# Reshaping a nanobody against a DUF5640 protein

A lone arginine sits among aromatic, aliphatic and acidic side chains at one site on a DUF5640 domain-containing protein from Bacilli. That protein is our target, and our binder is a 112-residue nanobody. Every structure and outcome here comes from computation, not experiment.

Target sequence: MSCFAFFTIFLLTACGASTQDNLQSQKWNVVATNGEAYTASFGQDTITFTFAGISMGFSYSIDGDVLTMERQDSDEGPISFNIEKNSDEYTFTAQTEDVKDQYGDLTLSEAK

Starting binder: EVQLVESGGGLVQAGGSLRLSCVASGITLGGTTAAWYRQPPGNERDWVATIFGMIGGYADSVKGRFTVSRDNAKNTLYLQMNSLEPEDTATYYCWDNDYAIWGQGTLVTVSS

The two are predicted to dock like this:
Amino acid sequence: MSCFAFFTIFLLTACGASTQDNLQSQKWNVVATNGEAYTASFGQDTITFTFAGISMGFSYSIDGDVLTMERQDSDEGPISFNIEKNSDEYTFTAQTEDVKDQYGDLTLSEAK
Amino acid sequence: EVQLVESGGGLVQAGGSLRLSCVASGITLGGTTAAWYRQPPGNERDWVATIFGMIGGYADSVKGRFTVSRDNAKNTLYLQMNSLEPEDTATYYCWDNDYAIWGQGTLVTVSS
Repeated sequence: MSCFAFFTIFLLTACGASTQDNLQSQKWNVVATNGEAYTASFGQDTITFTFAGISMGFSYSIDGDVLTMERQDSDEGPISFNIEKNSDEYTFTAQTEDVKDQYGDLTLSEAK
Repeated sequence: EVQLVESGGGLVQAGGSLRLSCVASGITLGGTTAAWYRQPPGNERDWVATIFGMIGGYADSVKGRFTVSRDNAKNTLYLQMNSLEPEDTATYYCWDNDYAIWGQGTLVTVSS
């Protein structure tokens, strides 16, 4: 369960789960701003992106509202996104133009 | 004019490394499915690796040795080939599935 900072003391009963916990709780449909689409599964230390039976793993960490991930099959540097939650969806906004050019901004919605 | 132009092939000793490049003109590689294929002398063209957004897939014979990547700012597809074996000797072609176009090929010869 995710916590959002509010002044309403007893209305924060949904607090207790981190963003990482929420992402780990299910599989996600992912759509990039360039039209690319995948599914994503968040493990303890790895995000697995899948399309047409092909999977790629990224090691990841979340610090506050920042996701950082790295391809497991190369020594290329970290890829960082800002995380926003919009109802039942997450938006990962690329932190740099290079990340945006390579991967776009991502929208994650619940996979059925 | 739409074209894909491979470069970086050559003669290399077994155990060595090469990096192939494929520069696209007249199309944008970002957002497409792109791939490397290879044709060993006297044989059919075989799939080597595919990249689509965050997903990279590999033929079993090259997993752990080859890495596919794409630099969207340079409109270039790459294949990093490490721990090369004589069986990797082939003409390497890049392919874009969305535009249905092949490059001209670049020859890689791995000597024992």

Numbering runs sequentially along each chain, without an antibody scheme. All mutations are in the binder, and each candidate is compared with the parent sequence, the best design so far.

In the starting model, the binder's CDR2 places Met54 among the target's Tyr38, Phe49, Phe58, Met69, Phe81, Tyr103 and Leu106. The binder's framework contributes too, with Arg70 forming a salt bridge to target Glu36.

## Tyrosine 58 to histidine

Q: Is tyrosine 58 to histidine expected to increase affinity for the target?

A: No, a decrease is expected. In CDR2, Tyr58 hydrogen-bonds to target Asp73. The shorter histidine may not reach that far, although the candidate has no reliable pose in which to check.

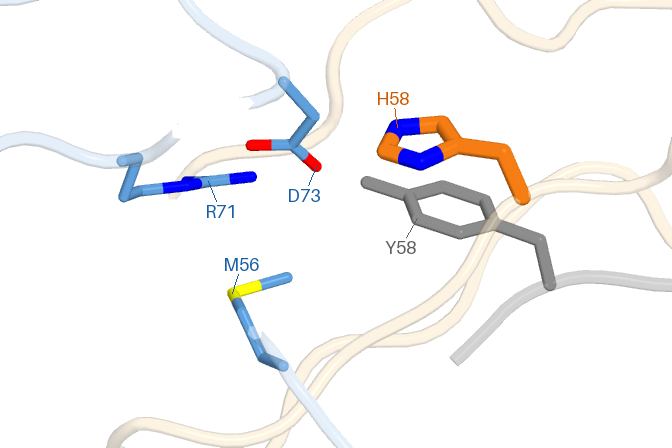
Tyrosine 58 to histidine near target Met56, Arg71 and Asp73, with the old side chain gray, the new one orange and target residues blue. In every panel, a dashed line is a polar contact in that particular model; the text follows the consensus of the predictions, so the two can differ.

## Glycine 53 to aspartate, isoleucine 55 to arginine

Q: Does pairing glycine 53 to aspartate with isoleucine 55 to arginine enhance predicted affinity?

A: No, it diminishes it, and the placement becomes uncertain. In CDR2, Gly53 grazes target Glu36, while Ile55 lies against a largely nonpolar patch including target Tyr38, Phe49 and Phe51. An acid beside Glu36 or a charge in that patch could each be costly.

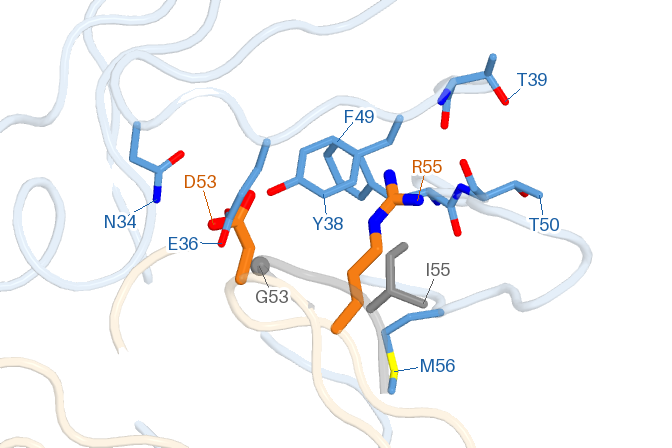
Glycine 53 to aspartate and isoleucine 55 to arginine, laid onto the parent's pose near target Glu36, Tyr38 and Phe49.

## Glycine 30 to lysine

Q: True or false: glycine 30 to lysine changes predicted binding very little.

A: False; it deteriorates. Gly30, in CDR1, has no lasting target contact, and the lysine candidate cannot be placed with confidence. The contacts offer no explanation.

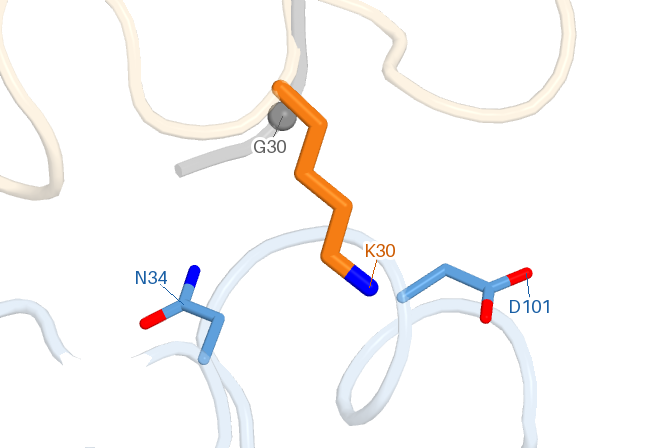
Glycine 30 to lysine, with target Asn34 and Asp101.

## Phenylalanine 52 to tryptophan

Q: Quick check on phenylalanine 52 to tryptophan: gain, loss or wash?

A: A predicted loss. Phe52, in CDR2, rests against target Phe51. Tryptophan's double ring may be too bulky here, though no dependable pose emerges.

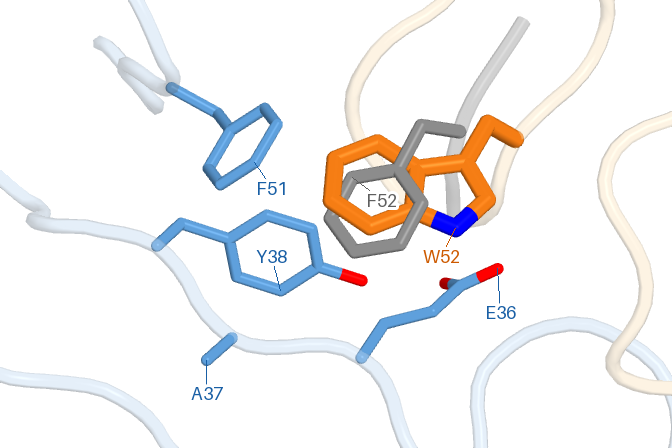
Phenylalanine 52 to tryptophan beside target Glu36, Tyr38 and Phe51.

## Glycine 56 to aspartate

Q: Would glycine 56 to aspartate disrupt binding?

A: Yes, disruption is predicted. The binder's Gly56, in CDR2, only brushes target residues 54 to 56. The new pose is uncertain, but an acid may be unwelcome near target Asp73 and Glu76.

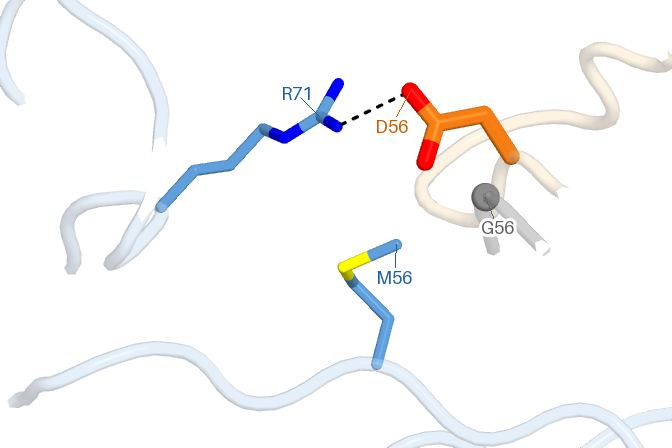
Glycine 56 to aspartate, with target Met56 and Arg71.

## Glycine 31 to serine

Q: Should we expect glycine 31 to serine to raise affinity?

A: No, we expect a fall. The backbone of Gly31, in CDR1, hydrogen-bonds to target Glu36. The candidate finds no convincing pose; perhaps that bond relies on glycine's flexibility or small size.

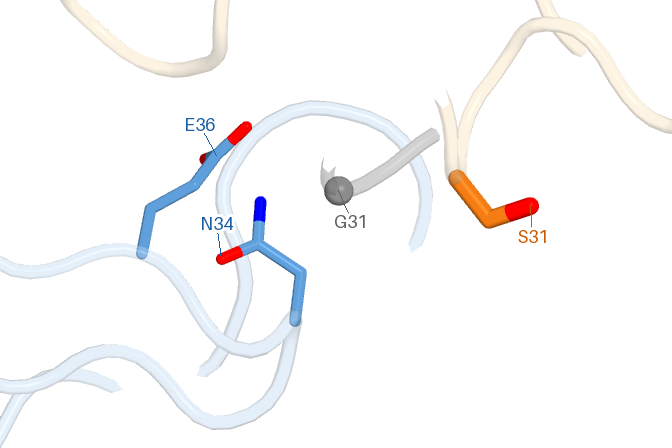
Glycine 31 to serine near target Asn34 and Glu36.

## Glycine 56 to proline

Q: Does the glycine 56 to proline candidate show enhanced affinity?

A: No, predicted affinity is diminished. Glycine has little contact to lose, so proline's rigid backbone may distort CDR2 instead. With the placement unresolved, that remains a guess.

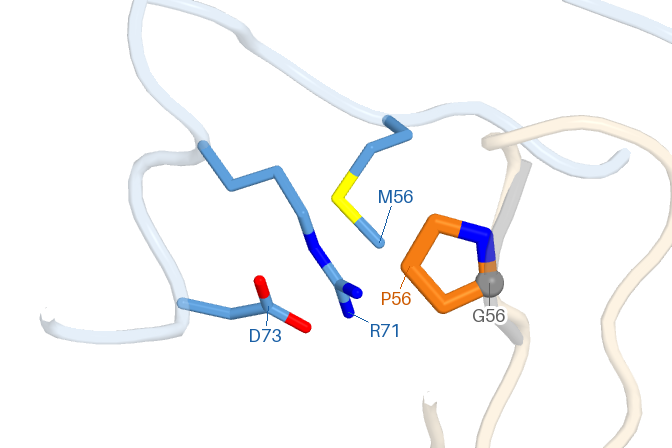
Glycine 56 to proline, laid onto the parent's pose near target Met56, Arg71 and Asp73.

## Tyrosine 58 to glycine

Q: True or false: tyrosine 58 to glycine makes little difference.

A: False; modelled binding deteriorates, and the pose is again doubtful. Glycine removes the side chain that bonds to target Asp73. Together with the histidine result, this suggests that tyrosine's reach matters in the starting design.

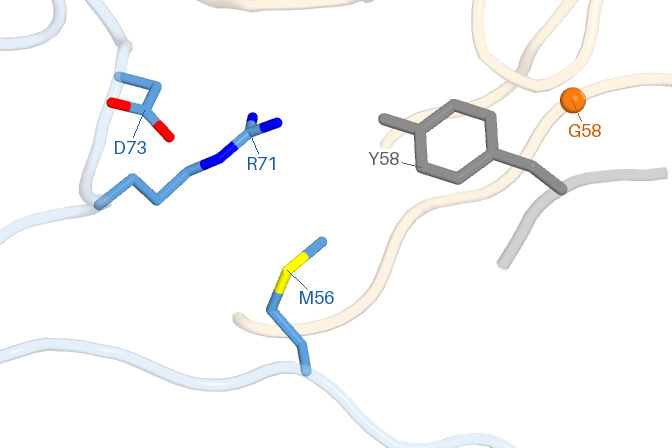
Tyrosine 58 to glycine, with target Met56, Arg71 and Asp73.

## Glycine 30 to lysine, phenylalanine 52 to tyrosine

Q: Glycine 30 to lysine with phenylalanine 52 to tyrosine: gain, loss or wash?

A: A large predicted gain. Lys30 reaches target Asn34, where glycine had no stable partner. Tyr52 keeps the contact with target Phe51, adds Glu36 and Tyr38, and hydrogen-bonds to the backbone of Ala37. Its hydroxyl plausibly anchors the ring to that strand.

Lysine alone fared worse, which points toward tyrosine, but tyrosine is not tested alone and the two may cooperate. Both enter the parent sequence.

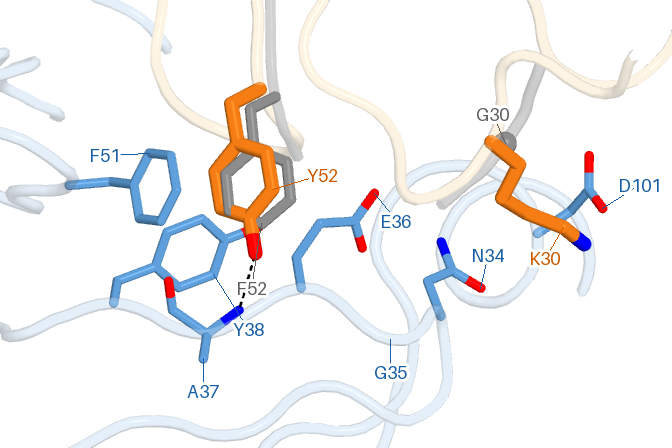
Glycine 30 to lysine and phenylalanine 52 to tyrosine, with target Asn34, Glu36, Ala37, Tyr38 and Phe51.

## Glycine 56 to arginine

Q: Would glycine 56 to arginine disrupt binding?

A: No, it enhances predicted binding. Where glycine hardly touched, Arg56 forms salt bridges with target Asp73 and Glu76, hydrogen-bonds to Ser74 and lies against Arg71. The acids apparently outweigh having two positive charges close together.

The binder's Met54 also gains a backbone hydrogen bond to Arg71. Meanwhile, binder Ile55 loses target Phe51 and Met56, and binder Thr67 loses its bond to the Asp73 backbone. Arg56 joins the parent sequence.

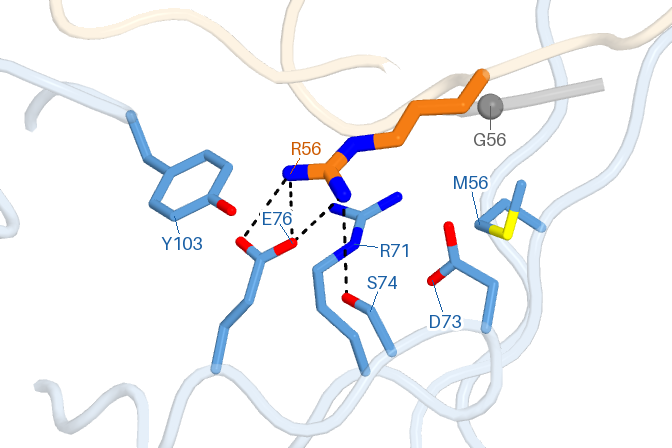
Glycine 56 to arginine among target Arg71, Asp73, Ser74 and Glu76.

## Isoleucine 55 to leucine, arginine 56 to isoleucine

Q: Are isoleucine 55 to leucine and arginine 56 to isoleucine together expected to increase affinity?

A: No, a decrease is expected. Leu55 trades target Ile54 for Phe51, and binder Met54 picks up target Phe81. Ile56 still touches target Arg71 but gives up the salt bridges and hydrogen bond. That is the likelier cost, though this pair cannot separate the effects.

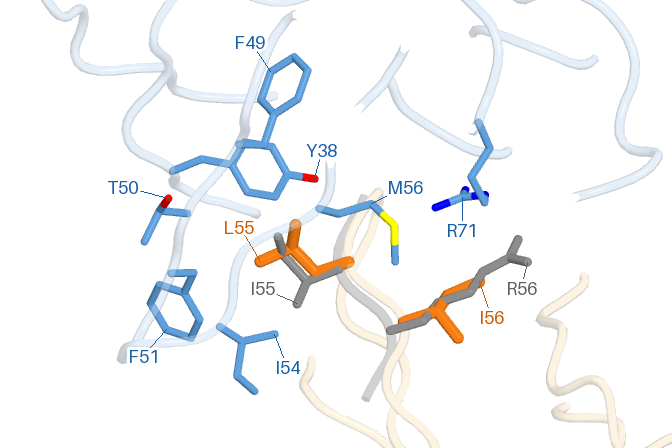
Isoleucine 55 to leucine and arginine 56 to isoleucine, with target Phe49, Phe51, Ile54 and Arg71.

## Tyrosine 52 to methionine, glycine 53 to tyrosine

Q: Does combining tyrosine 52 to methionine with glycine 53 to tyrosine enhance affinity?

A: No, predicted affinity is greatly diminished. Met52 keeps tyrosine's packing partners but loses the bond to target Ala37. Tyr53 extends to target Asn34, Gln102 and Tyr103, and its backbone bonds to Glu36.

CDR1 changes partners too: Lys30 leaves target Asn34 for a salt bridge with Asp101, and Gly31 switches its bond from target Glu36 to Asn34. The new contacts seem not to repay the lost ones, and either mutation could be responsible.

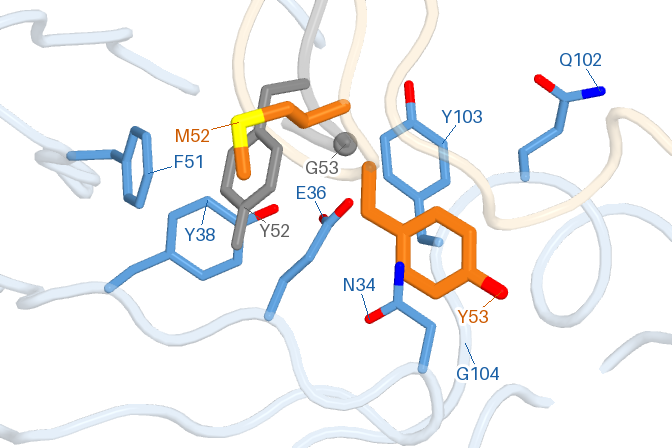
Tyrosine 52 to methionine and glycine 53 to tyrosine, with target Asn34, Glu36, Tyr38 and Tyr103.

## Methionine 54 to glutamate, arginine 56 to aspartate

Q: True or false: methionine 54 to glutamate with arginine 56 to aspartate changes little.

A: False; predicted binding deteriorates sharply, leaving no trustworthy pose. In the parent, binder Met54 occupies the hydrophobic pocket and Arg56 pairs with target acids. Burying a carboxylate and reversing that charge could both hurt.

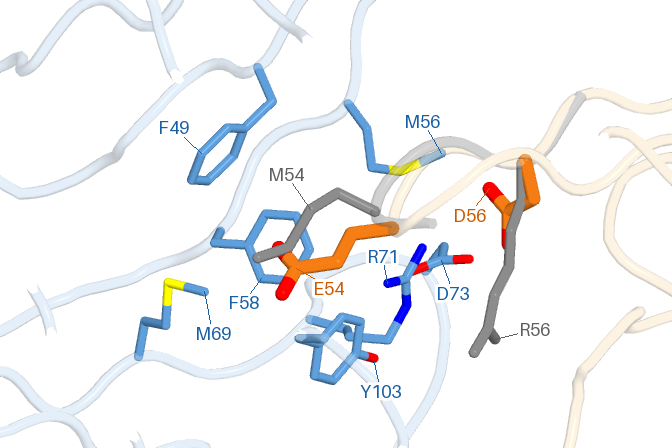
Methionine 54 to glutamate and arginine 56 to aspartate, laid onto the parent's pose near target Phe49, Phe58, Met69, Arg71 and Asp73.

## Glycine 31 to alanine, isoleucine 55 to leucine

Q: Glycine 31 to alanine with isoleucine 55 to leucine: gain, loss or wash?

A: A predicted loss. Ala31 keeps the backbone bond to target Glu36 and adds Gly35, while Leu55 keeps isoleucine's partners and adds target Phe51. Elsewhere, however, binder Arg56 loses target Asp73 and Ser74, and binder Arg70 loses its backbone bond to target Gln102. Either mutation might nudge the binder away from these polar partners.

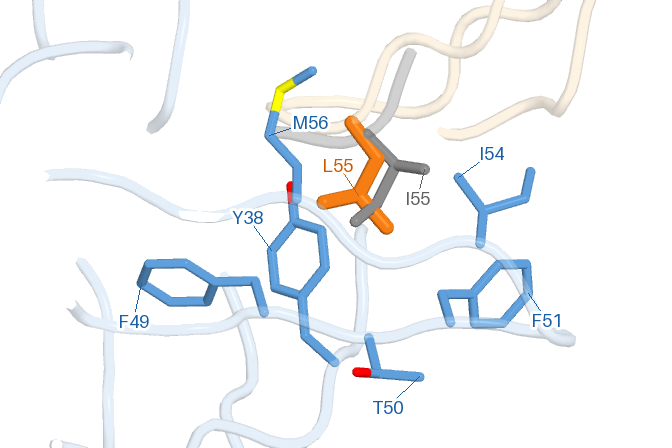
Isoleucine 55 to leucine among target Tyr38, Phe49, Thr50, Phe51 and Ile54.

## Tyrosine 52 to isoleucine

Q: Would tyrosine 52 to isoleucine disrupt binding?

A: Yes, severely, according to the prediction. Isoleucine has neither the ring that lies against target Tyr38 and Phe51 nor a hydroxyl for the Ala37 backbone. No firm pose results, but this single mutation supports the importance of Tyr52.

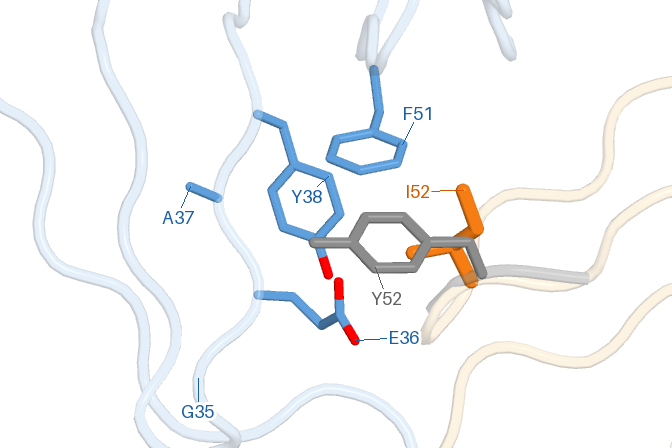
Tyrosine 52 to isoleucine beside target Glu36, Ala37, Tyr38 and Phe51.

## Glycine 57 to aspartate

Q: Is glycine 57 to aspartate expected to increase affinity?

A: Yes, an increase is expected. Gly57, in CDR2, has no consistent partner, whereas Asp57 rests against target Ile54. Binder Arg56 loses its bond to target Ser74. This exchange hardly explains the gain; aspartate may steady the loop. Asp57 is carried into the parent sequence.

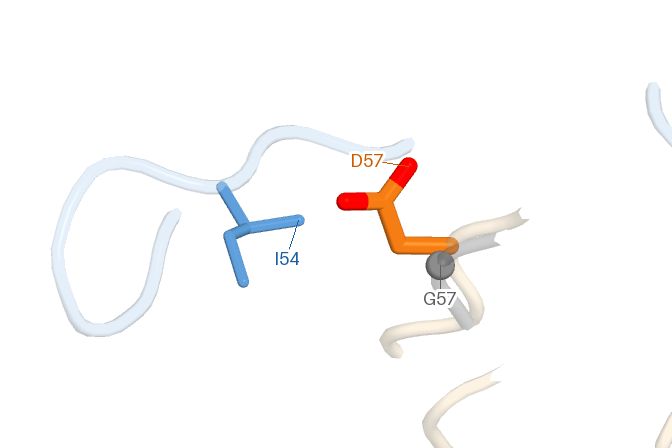
Glycine 57 to aspartate next to target Ile54.

## Arginine 56 to isoleucine

Q: Does arginine 56 to isoleucine, by itself, enhance affinity?

A: No, predicted affinity is diminished. In this parent, Arg56 touches target Arg71 and retains a salt bridge with Glu76. Isoleucine keeps only the Arg71 contact, suggesting that the salt bridge is worth more than relief from the neighbouring positive charge.

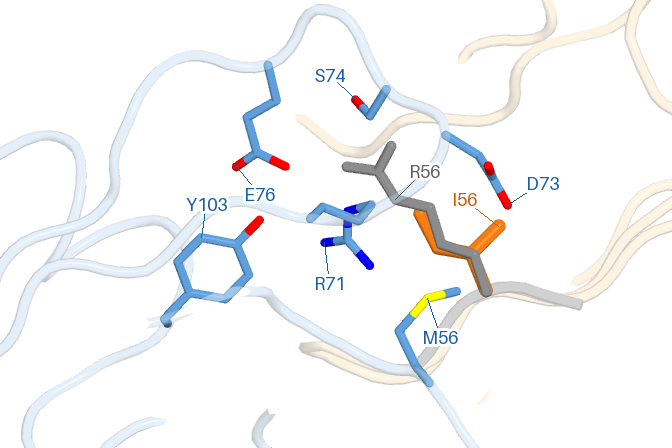
Arginine 56 to isoleucine, with target Arg71, Asp73 and Glu76.

## The resulting design

The best design carries Lys30, Tyr52, Arg56 and Asp57. Its predicted binding is far better than the starting binder's, and its interface is confidently modelled.

Final binder: EVQLVESGGGLVQAGGSLRLSCVASGITLKGTTAAWYRQPPGNERDWVATIYGMIRDYADSVKGRFTVSRDNAKNTLYLQMNSLEPEDTATYYCWDNDYAIWGQGTLVTVSS

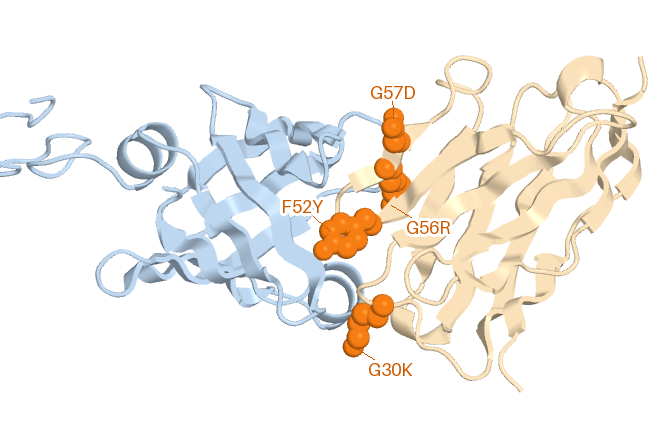
The whole final complex, with the target pale blue, the binder pale orange and side chains that differ from the start as orange spheres.

## What this target wants from a binder

The predictions favor a hydrophobic CDR2 centre, with binder Met54 in the pocket around target Tyr38, Phe49 and Phe58, and binder Ile55 alongside. Both were mutated only in pairs, so their individual contributions are inferred.

Around that centre, the predictions favor tyrosine at binder position 52, offering a ring and a hydrogen bond to the target's Ala37 backbone. Position 56 suits a long, positive side chain that reaches target Glu76. Aspartate helps at 57 for unclear reasons, and lysine at 30 is supported only alongside Tyr52. The binder's framework Arg70 and Asn72 add bonds to target Glu36, Gln102 and Asp101.

The predictions favor leaving the binder's Gly31, Gly53 and Tyr58 alone, although Tyr58 was tested only in the starting design. They argue against charges at binder positions 54 and 55, tryptophan or aliphatic side chains at 52, and aspartate, proline or isoleucine at 56.